Researcher: The target is a DUF721 domain-containing protein from the Bacteroidota/Chlorobiota group.

Target sequence: MPADGPRPLGEVLKEVIDELGVQEEVDEARVVETWASLAGEKINSVTESAWMKGSTLYVKITSAAWRQELHMNRRKWRDRLNGALEAELVDEIVFR

Starting nanobody, numbered sequentially along the chain: EVQLVESGGGLVQAGGSLRLSCVASGIDISDDWLAWYRQPPGNERDWVATIIGDFIDYADSVKGRFTVSRDNAKNTLYLQMNSLEPEDTATYYCWDLDYDIWGQGTLVTVSS

Structure prediction before any mutation:
Amino acid sequence: MPADGPRPLGEVLKEVIDELGVQEEVDEARVVETWASLAGEKINSVTESAWMKGSTLYVKITSAAWRQELHMNRRKWRDRLNGALEAELVDEIVFR
Amino acid sequence: EVQLVESGGGLVQAGGSLRLSCVASGIDISDDWLAWYRQPPGNERDWVATIIGDFIDYADSVKGRFTVSRDNAKNTLYLQMNSLEPEDTATYYCWDLDYDIWGQGTLVTVSS
């Protein structure tokens, strides 16, 4: 077999870094989309925005009453979200 | 007239079971955020259980003993309470978050 020289370390590291950056963005998009699907029409109607920061999903809720009720159930929502994702991508959901 | 009416409360011995009903009239509760709360004598109202769609959650103190359900054909929310303890003594209220209405409550007394 012809001996292929090793690729320059800088090129390999850059490719790995680029792939990790894309994967993180894909994972974050999956989380936000999956949350919207699980939350359903009524919760989405009082949701202004949702985004990831680290492993925390932030969900901005326009109604104080809905925010308080969602907060009380946040651990069950988190577990359901991770279940649908088939991965432990979310450590905490914060309703604000 | 829009209202929620609870029933099924009463006196029961510890270890016993009760099934509470909350019948809605004037509104359709099929897709609503519904909850049970309870107010022990001399205390604040505490959350017990929530149901919306297929999402259900319970307070830690009742998990495994209480089951919430609904019958959309009867426009009714239920709370099945098993293995009752004296600490479960309270007035139980149903609440519809979508319309922000409460029932008048039904008293549950659990004797030792």

Modeller: The structures and binding effects here may be plausible, but all are computed rather than measured.

Researcher: Is D54N, in the binder's CDR2, an upgrade on the starting design?

Modeller: No, it is predicted to be a large downgrade. The binder's Asp54 forms a salt bridge with the target's Arg80. Asparagine is similar in size but uncharged, and the variant cannot be placed reliably on the target, which suggests the charge matters. The starting design remains our reference.

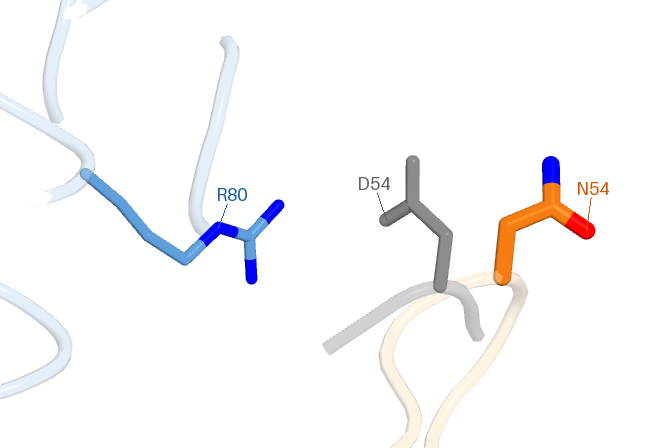
The binder's D54N mutation beside the target's Arg80, with the old side chain gray, the new one orange and target residues blue. Throughout, dashed lines are the polar contacts of just the one model drawn; a bond that most other predictions lack is treated as absent in the text.

Researcher: How does L97M, in CDR3, affect recognition of the target?

Modeller: Predicted recognition suffers badly. The binder's Leu97 rests against Ala65, Trp66 and Glu69 on a target helix. Methionine is also hydrophobic, but it yields no dependable model of the complex. Perhaps this patch suits a compact, branched side chain better than a long, flexible one.

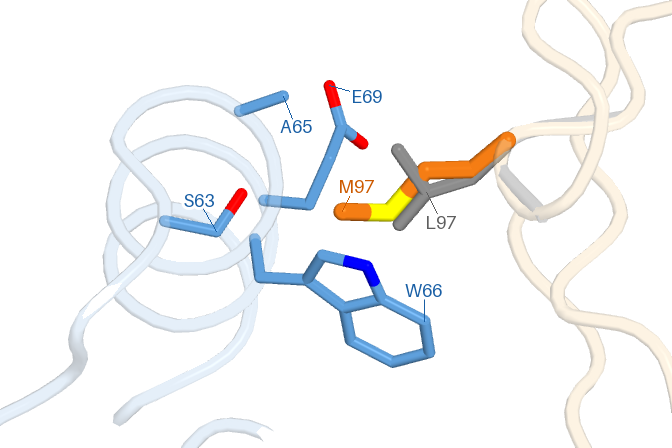
L97M overlaid on the reference pose, with the target's Ser63, Ala65, Trp66 and Glu69.

Researcher: Does D57Y, in CDR2, improve binding?

Modeller: No, it makes predicted binding much worse. The binder's Asp57 hydrogen-bonds to the target's Asn73 and lies against its Lys76. With tyrosine, the binder's position becomes uncertain. A bulky, neutral ring may be a poor substitute for a small acid beside these polar groups.

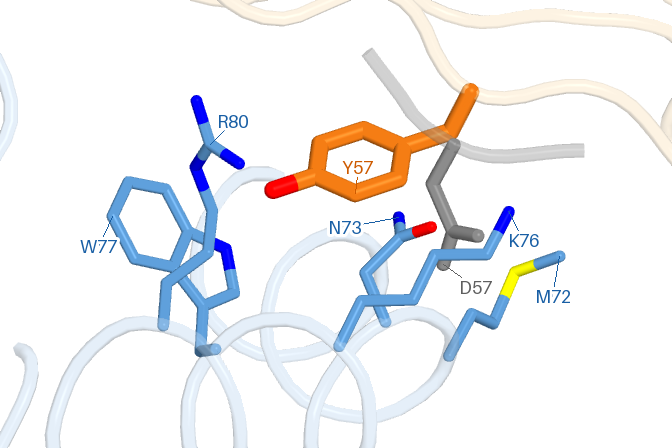
D57Y with the target's Met72, Asn73, Lys76, Trp77 and Arg80.

Researcher: Is the D54R variant a weaker or stronger partner?

Modeller: Far weaker, the prediction says. The binder gives up the acid that pairs with the target's Arg80, and no convincing bound arrangement emerges. Repulsion between the arginines could contribute, though neutral asparagine fares badly too, so losing the salt bridge may be enough.

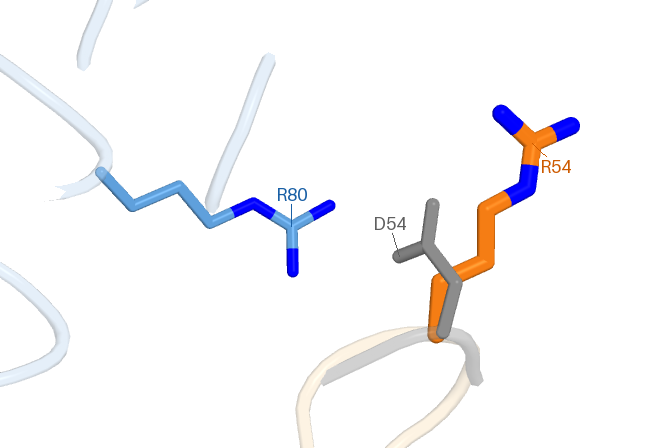
D54R overlaid on the reference pose, with the target's Arg80.

Researcher: If the binder carried D54G, would binding get stronger?

Modeller: No, it is expected to weaken sharply. Glycine has no side chain to reach the target's Arg80, and the complex is again poorly defined. Neutral, positive and minimal replacements all lack aspartate's negative charge, the likeliest common cause.

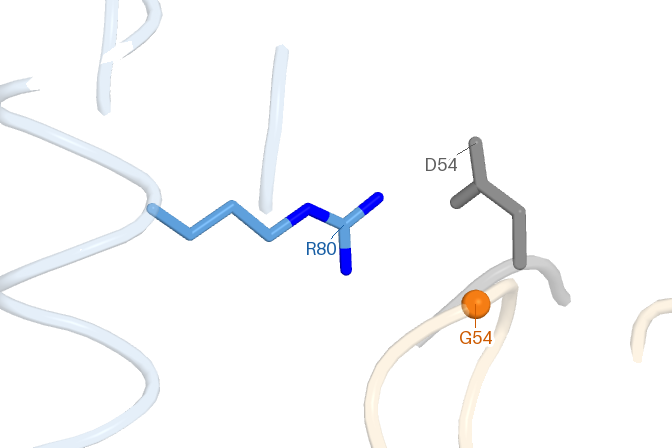
D54G with the target's Arg80.

Researcher: Is D31S, in CDR1, an upgrade?

Modeller: No, a large downgrade in the predictions. The binder's Asp31 only grazes the target's Lys42, yet the serine variant has no trustworthy placement. So light a contact does not explain the loss. The acid might attract the lysine from a distance or help shape the loop.

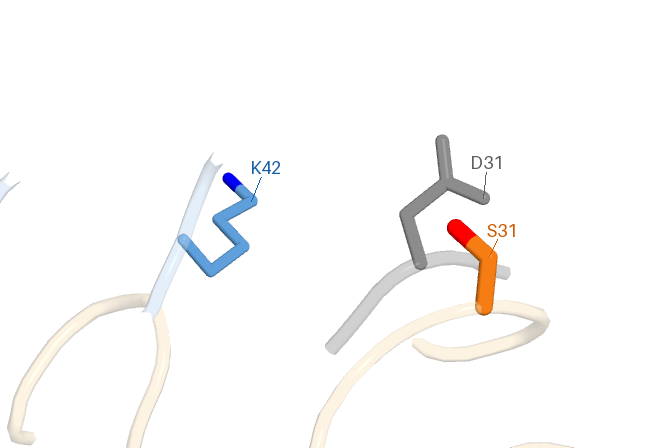
D31S with the target's Lys42.

Researcher: Could you help me understand the effect of F55V, in CDR2, on recognition?

Modeller: Modelled recognition suffers greatly. The ring of the binder's Phe55 lies against the target's Asn73, Lys76 and Trp77, and with valine the way the proteins meet is unresolved. Valine is hydrophobic but probably too short to cover that stretch of helix.

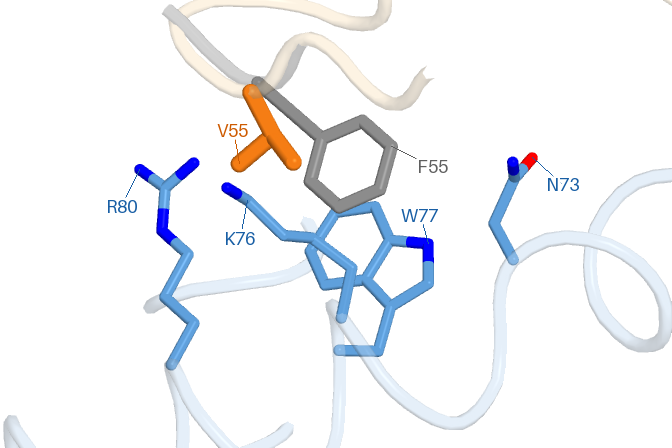
F55V overlaid on the reference pose, with the target's Asn73, Lys76, Trp77 and Arg80.

Researcher: Does I52Y, also in CDR2, improve binding?

Modeller: Yes, predicted binding improves. The binder's Ile52 touches the target's Trp66. Tyrosine instead reaches the target's Lys42, Ile43 and Trp77, and hydrogen-bonds to the backbone of its Ala39. A long ring with a polar tip seems to suit this spot, covering hydrophobic surface while anchoring to the main chain.

Nearby, the binder's Trp33 trades the target's Ile43 for Trp77, and the binder's Asp54 adds a backbone hydrogen bond with the target's Arg80. The I52Y design becomes the reference.

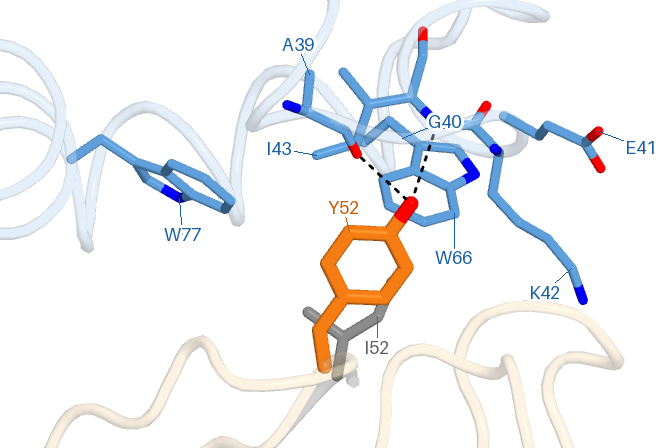
I52Y with the target's Ala39, Gly40, Glu41, Lys42, Ile43, Trp66 and Trp77.

Researcher: Does Y52S make that reference a weaker or stronger partner?

Modeller: Much weaker, it appears from the model. The binder's Tyr52 bonds to the target's Ala39 backbone and leans on Lys42, Ile43 and Trp77, whereas the serine variant settles into no clear position. Serine keeps a hydroxyl but presumably lacks the reach and surface to use it here.

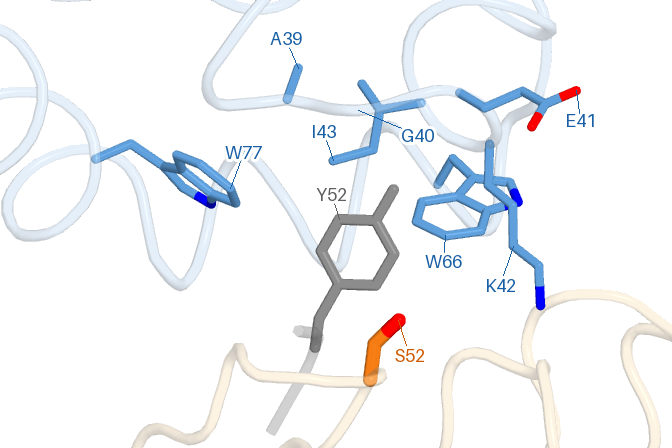
Y52S with the target's Ala39, Gly40, Glu41, Lys42, Ile43, Trp66 and Trp77.

Researcher: With T50R, in CDR2, would binding get stronger?

Modeller: No, it is predicted to weaken greatly. The binder's Thr50 just brushes the target's Asn73, and arginine leaves the complex without a credible geometry. The contacts do not say why, though there may be too little room for a long, charged side chain.

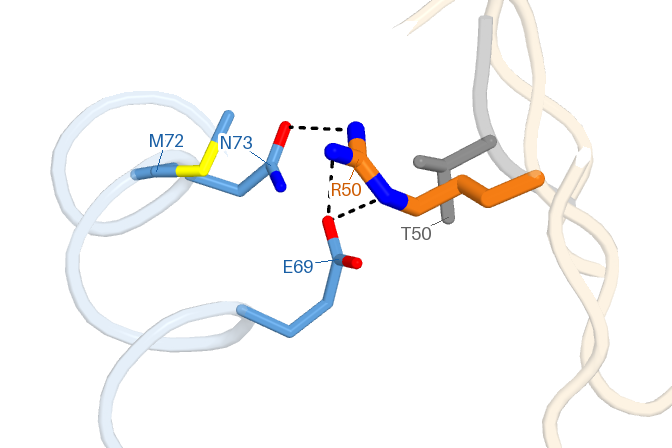
T50R with the target's Glu69, Met72 and Asn73.

Researcher: Is W33Y, in CDR1, an upgrade?

Modeller: Yes, a predicted upgrade. The binder's Trp33 sits against the target's Trp66, Glu69, Leu70 and Trp77. Tyrosine leaves Glu69 but keeps Trp66 and Leu70, and it forms hydrogen bonds with Asn73 and Trp77. The smaller ring apparently preserves enough hydrophobic contact while its hydroxyl satisfies the polar groups alongside.

The binder's Thr50 also settles against the target's Asn73, and the binder's Asp98 against the target's Trp66. The reference now carries I52Y and W33Y.

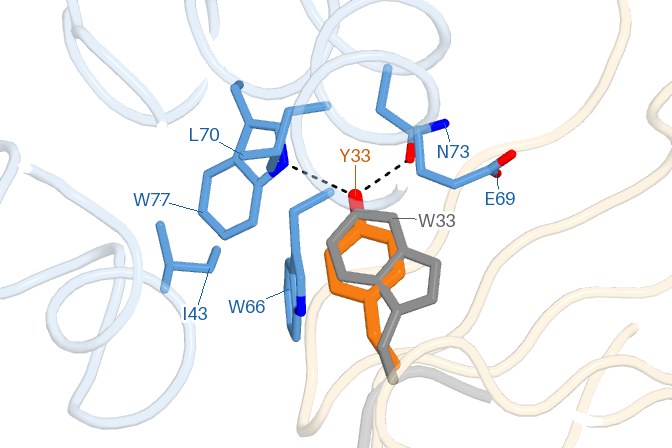
W33Y with the target's Ile43, Trp66, Glu69, Leu70, Asn73 and Trp77.

Researcher: With Tyr33 in the binder, what does Y52S do to recognition?

Modeller: Computed recognition again suffers severely. In this reference, the binder's Tyr52 holds its bond to the target's Ala39 backbone and contacts Ile43 and Trp77. With serine, the docking is unreliable, so the binder's Tyr33 does not seem to compensate for the missing ring.

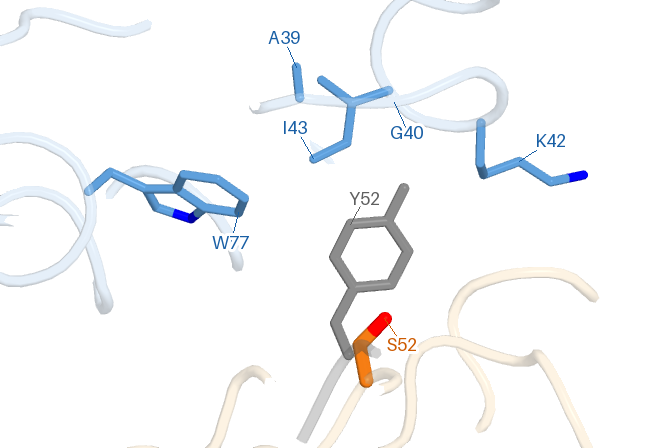
Y52S in the Tyr33 binder, with the target's Ala39, Gly40, Lys42, Ile43 and Trp77.

Researcher: Does D57Q improve binding?

Modeller: No, it makes modelled binding worse. Glutamine stays against the target's Lys76 but loses aspartate's hydrogen bond to Asn73. The binder's Tyr33 picks up the target's Glu69, including a hydrogen bond, while giving up Leu70 and its bond to Trp77.

The binder's Trp47 also parts from the target's Met72, and the binder's Lys63 comes near the target's Lys76, bringing like charges together. Being polar is apparently not enough at position 57.

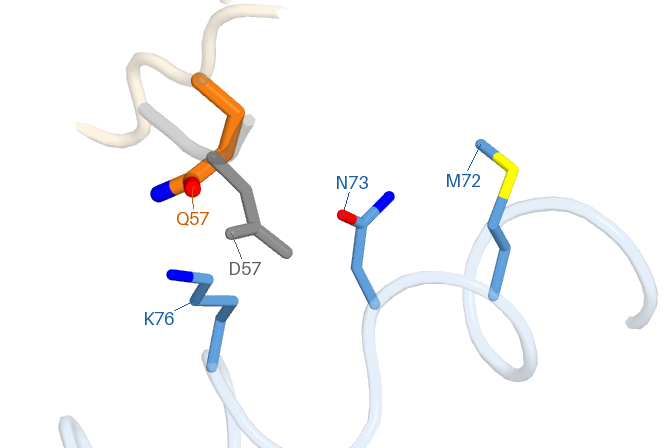
D57Q with the target's Met72, Asn73 and Lys76.

Researcher: Is the D32Y variant, changed in CDR1, a weaker or stronger partner?

Modeller: Far weaker, by prediction. The binder's Asp32 forms a salt bridge with the target's Lys42. Tyrosine still touches that lysine but cannot pair with its charge, probably the main cost.

Elsewhere, the binder's Asp31 approaches the target's similarly charged Glu41. The binder's Tyr33 again exchanges the target's Leu70 and Trp77 bond for Glu69, and the binder's framework Tyr37 loses its own hydrogen bond to Glu69.

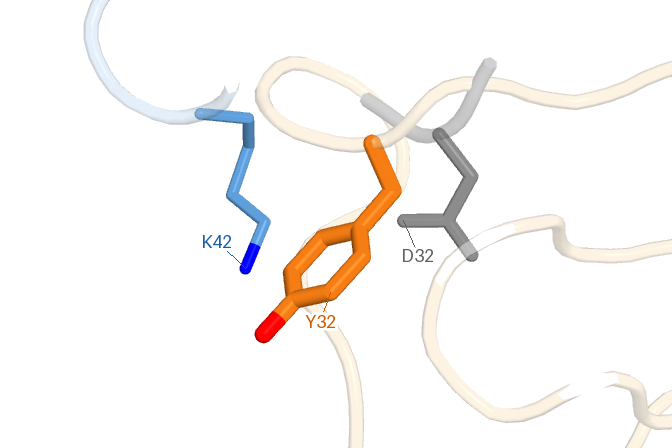
D32Y with the target's Lys42.

Researcher: If the binder carried D57L, would binding get stronger?

Modeller: No, it is expected to weaken greatly. Leucine touches the target's Asn73 and Lys76, but cannot make aspartate's hydrogen bond to Asn73. The binder's Thr50 loses Asn73 too, and its Tyr33 makes the same switch to the target's Glu69.

Tyrosine, glutamine and leucine all trail aspartate here, suggesting a need for a short acid. Glutamine may lose least because it remains polar and flexible.

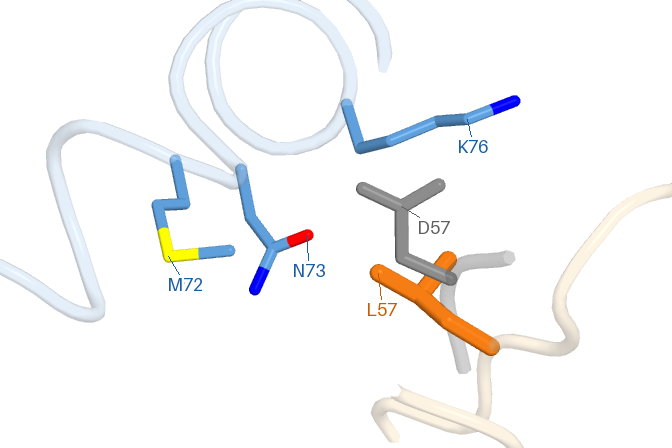
D57L with the target's Met72, Asn73 and Lys76.

Researcher: Is D100F, in CDR3, an upgrade?

Modeller: Yes, the predictions make it an upgrade. The binder's Asp100 has no consistent contact with the target, whereas phenylalanine rests on the target's Ala65. The binder's Trp95 loses touch with the target's Glu69, but covering alanine's small hydrophobic surface seems to outweigh that. Unlike the acids replaced earlier, this one has no evident partner to lose. D100F joins the reference.

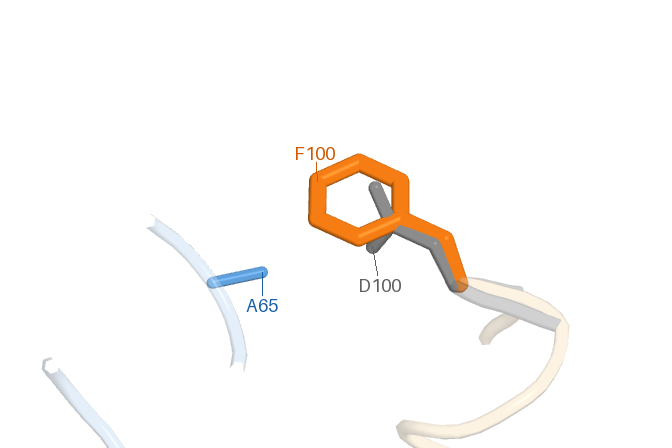
D100F with the target's Ala65.

Researcher: Which design comes out best overall?

Modeller: The one combining W33Y, I52Y and D100F. Its predicted binding is far better than the starting design's, and its interface is modelled with confidence.

Final sequence: EVQLVESGGGLVQAGGSLRLSCVASGIDISDDYLAWYRQPPGNERDWVATIYGDFIDYADSVKGRFTVSRDNAKNTLYLQMNSLEPEDTATYYCWDLDYFIWGQGTLVTVSS

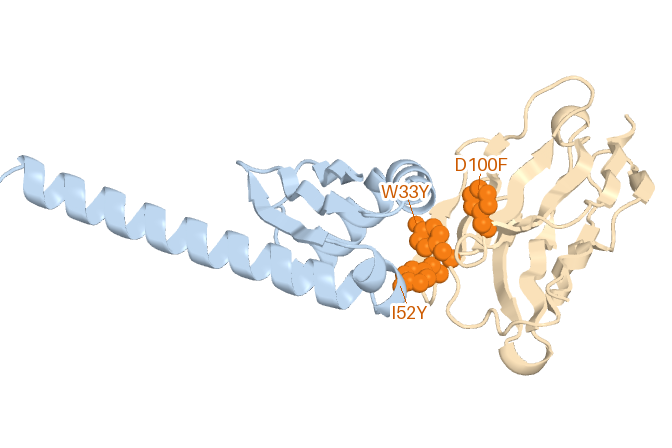
The whole final complex, with the target pale blue, the binder pale orange and side chains that differ from the start as orange spheres.

Researcher: What does this target want from a binder?

Modeller: The predictions favor aromatic rings on its helical face, with acids meeting its positive charges. They favor tyrosine at binder position 33, covering the target's Trp66 and Leu70 and bonding to Asn73 and Trp77. Tyrosine also suits binder position 52, where it reaches the target's Ile43, Trp77 and Ala39 backbone. The binder's Phe55 covers the target's helix from Asn73 to Arg80, while the binder's Leu97 and Phe100 cover the area around the target's Ala65.

Among the acids, the predictions favor keeping the binder's Asp32 for the target's Lys42, Asp54 for its Arg80, and Asp57 for its Asn73 and Lys76. The binder's Asp98 also pairs with the target's Lys42, and the framework's Tyr37 and Trp47 meet the target's Glu69 and Met72, though these positions are not varied here.

The changes to avoid, on these predictions, are removing the binder's acids at 32, 54 or 57, or even the lightly engaged Asp31, shrinking the rings at 52 or 55, and placing arginine at 50 or methionine at 97.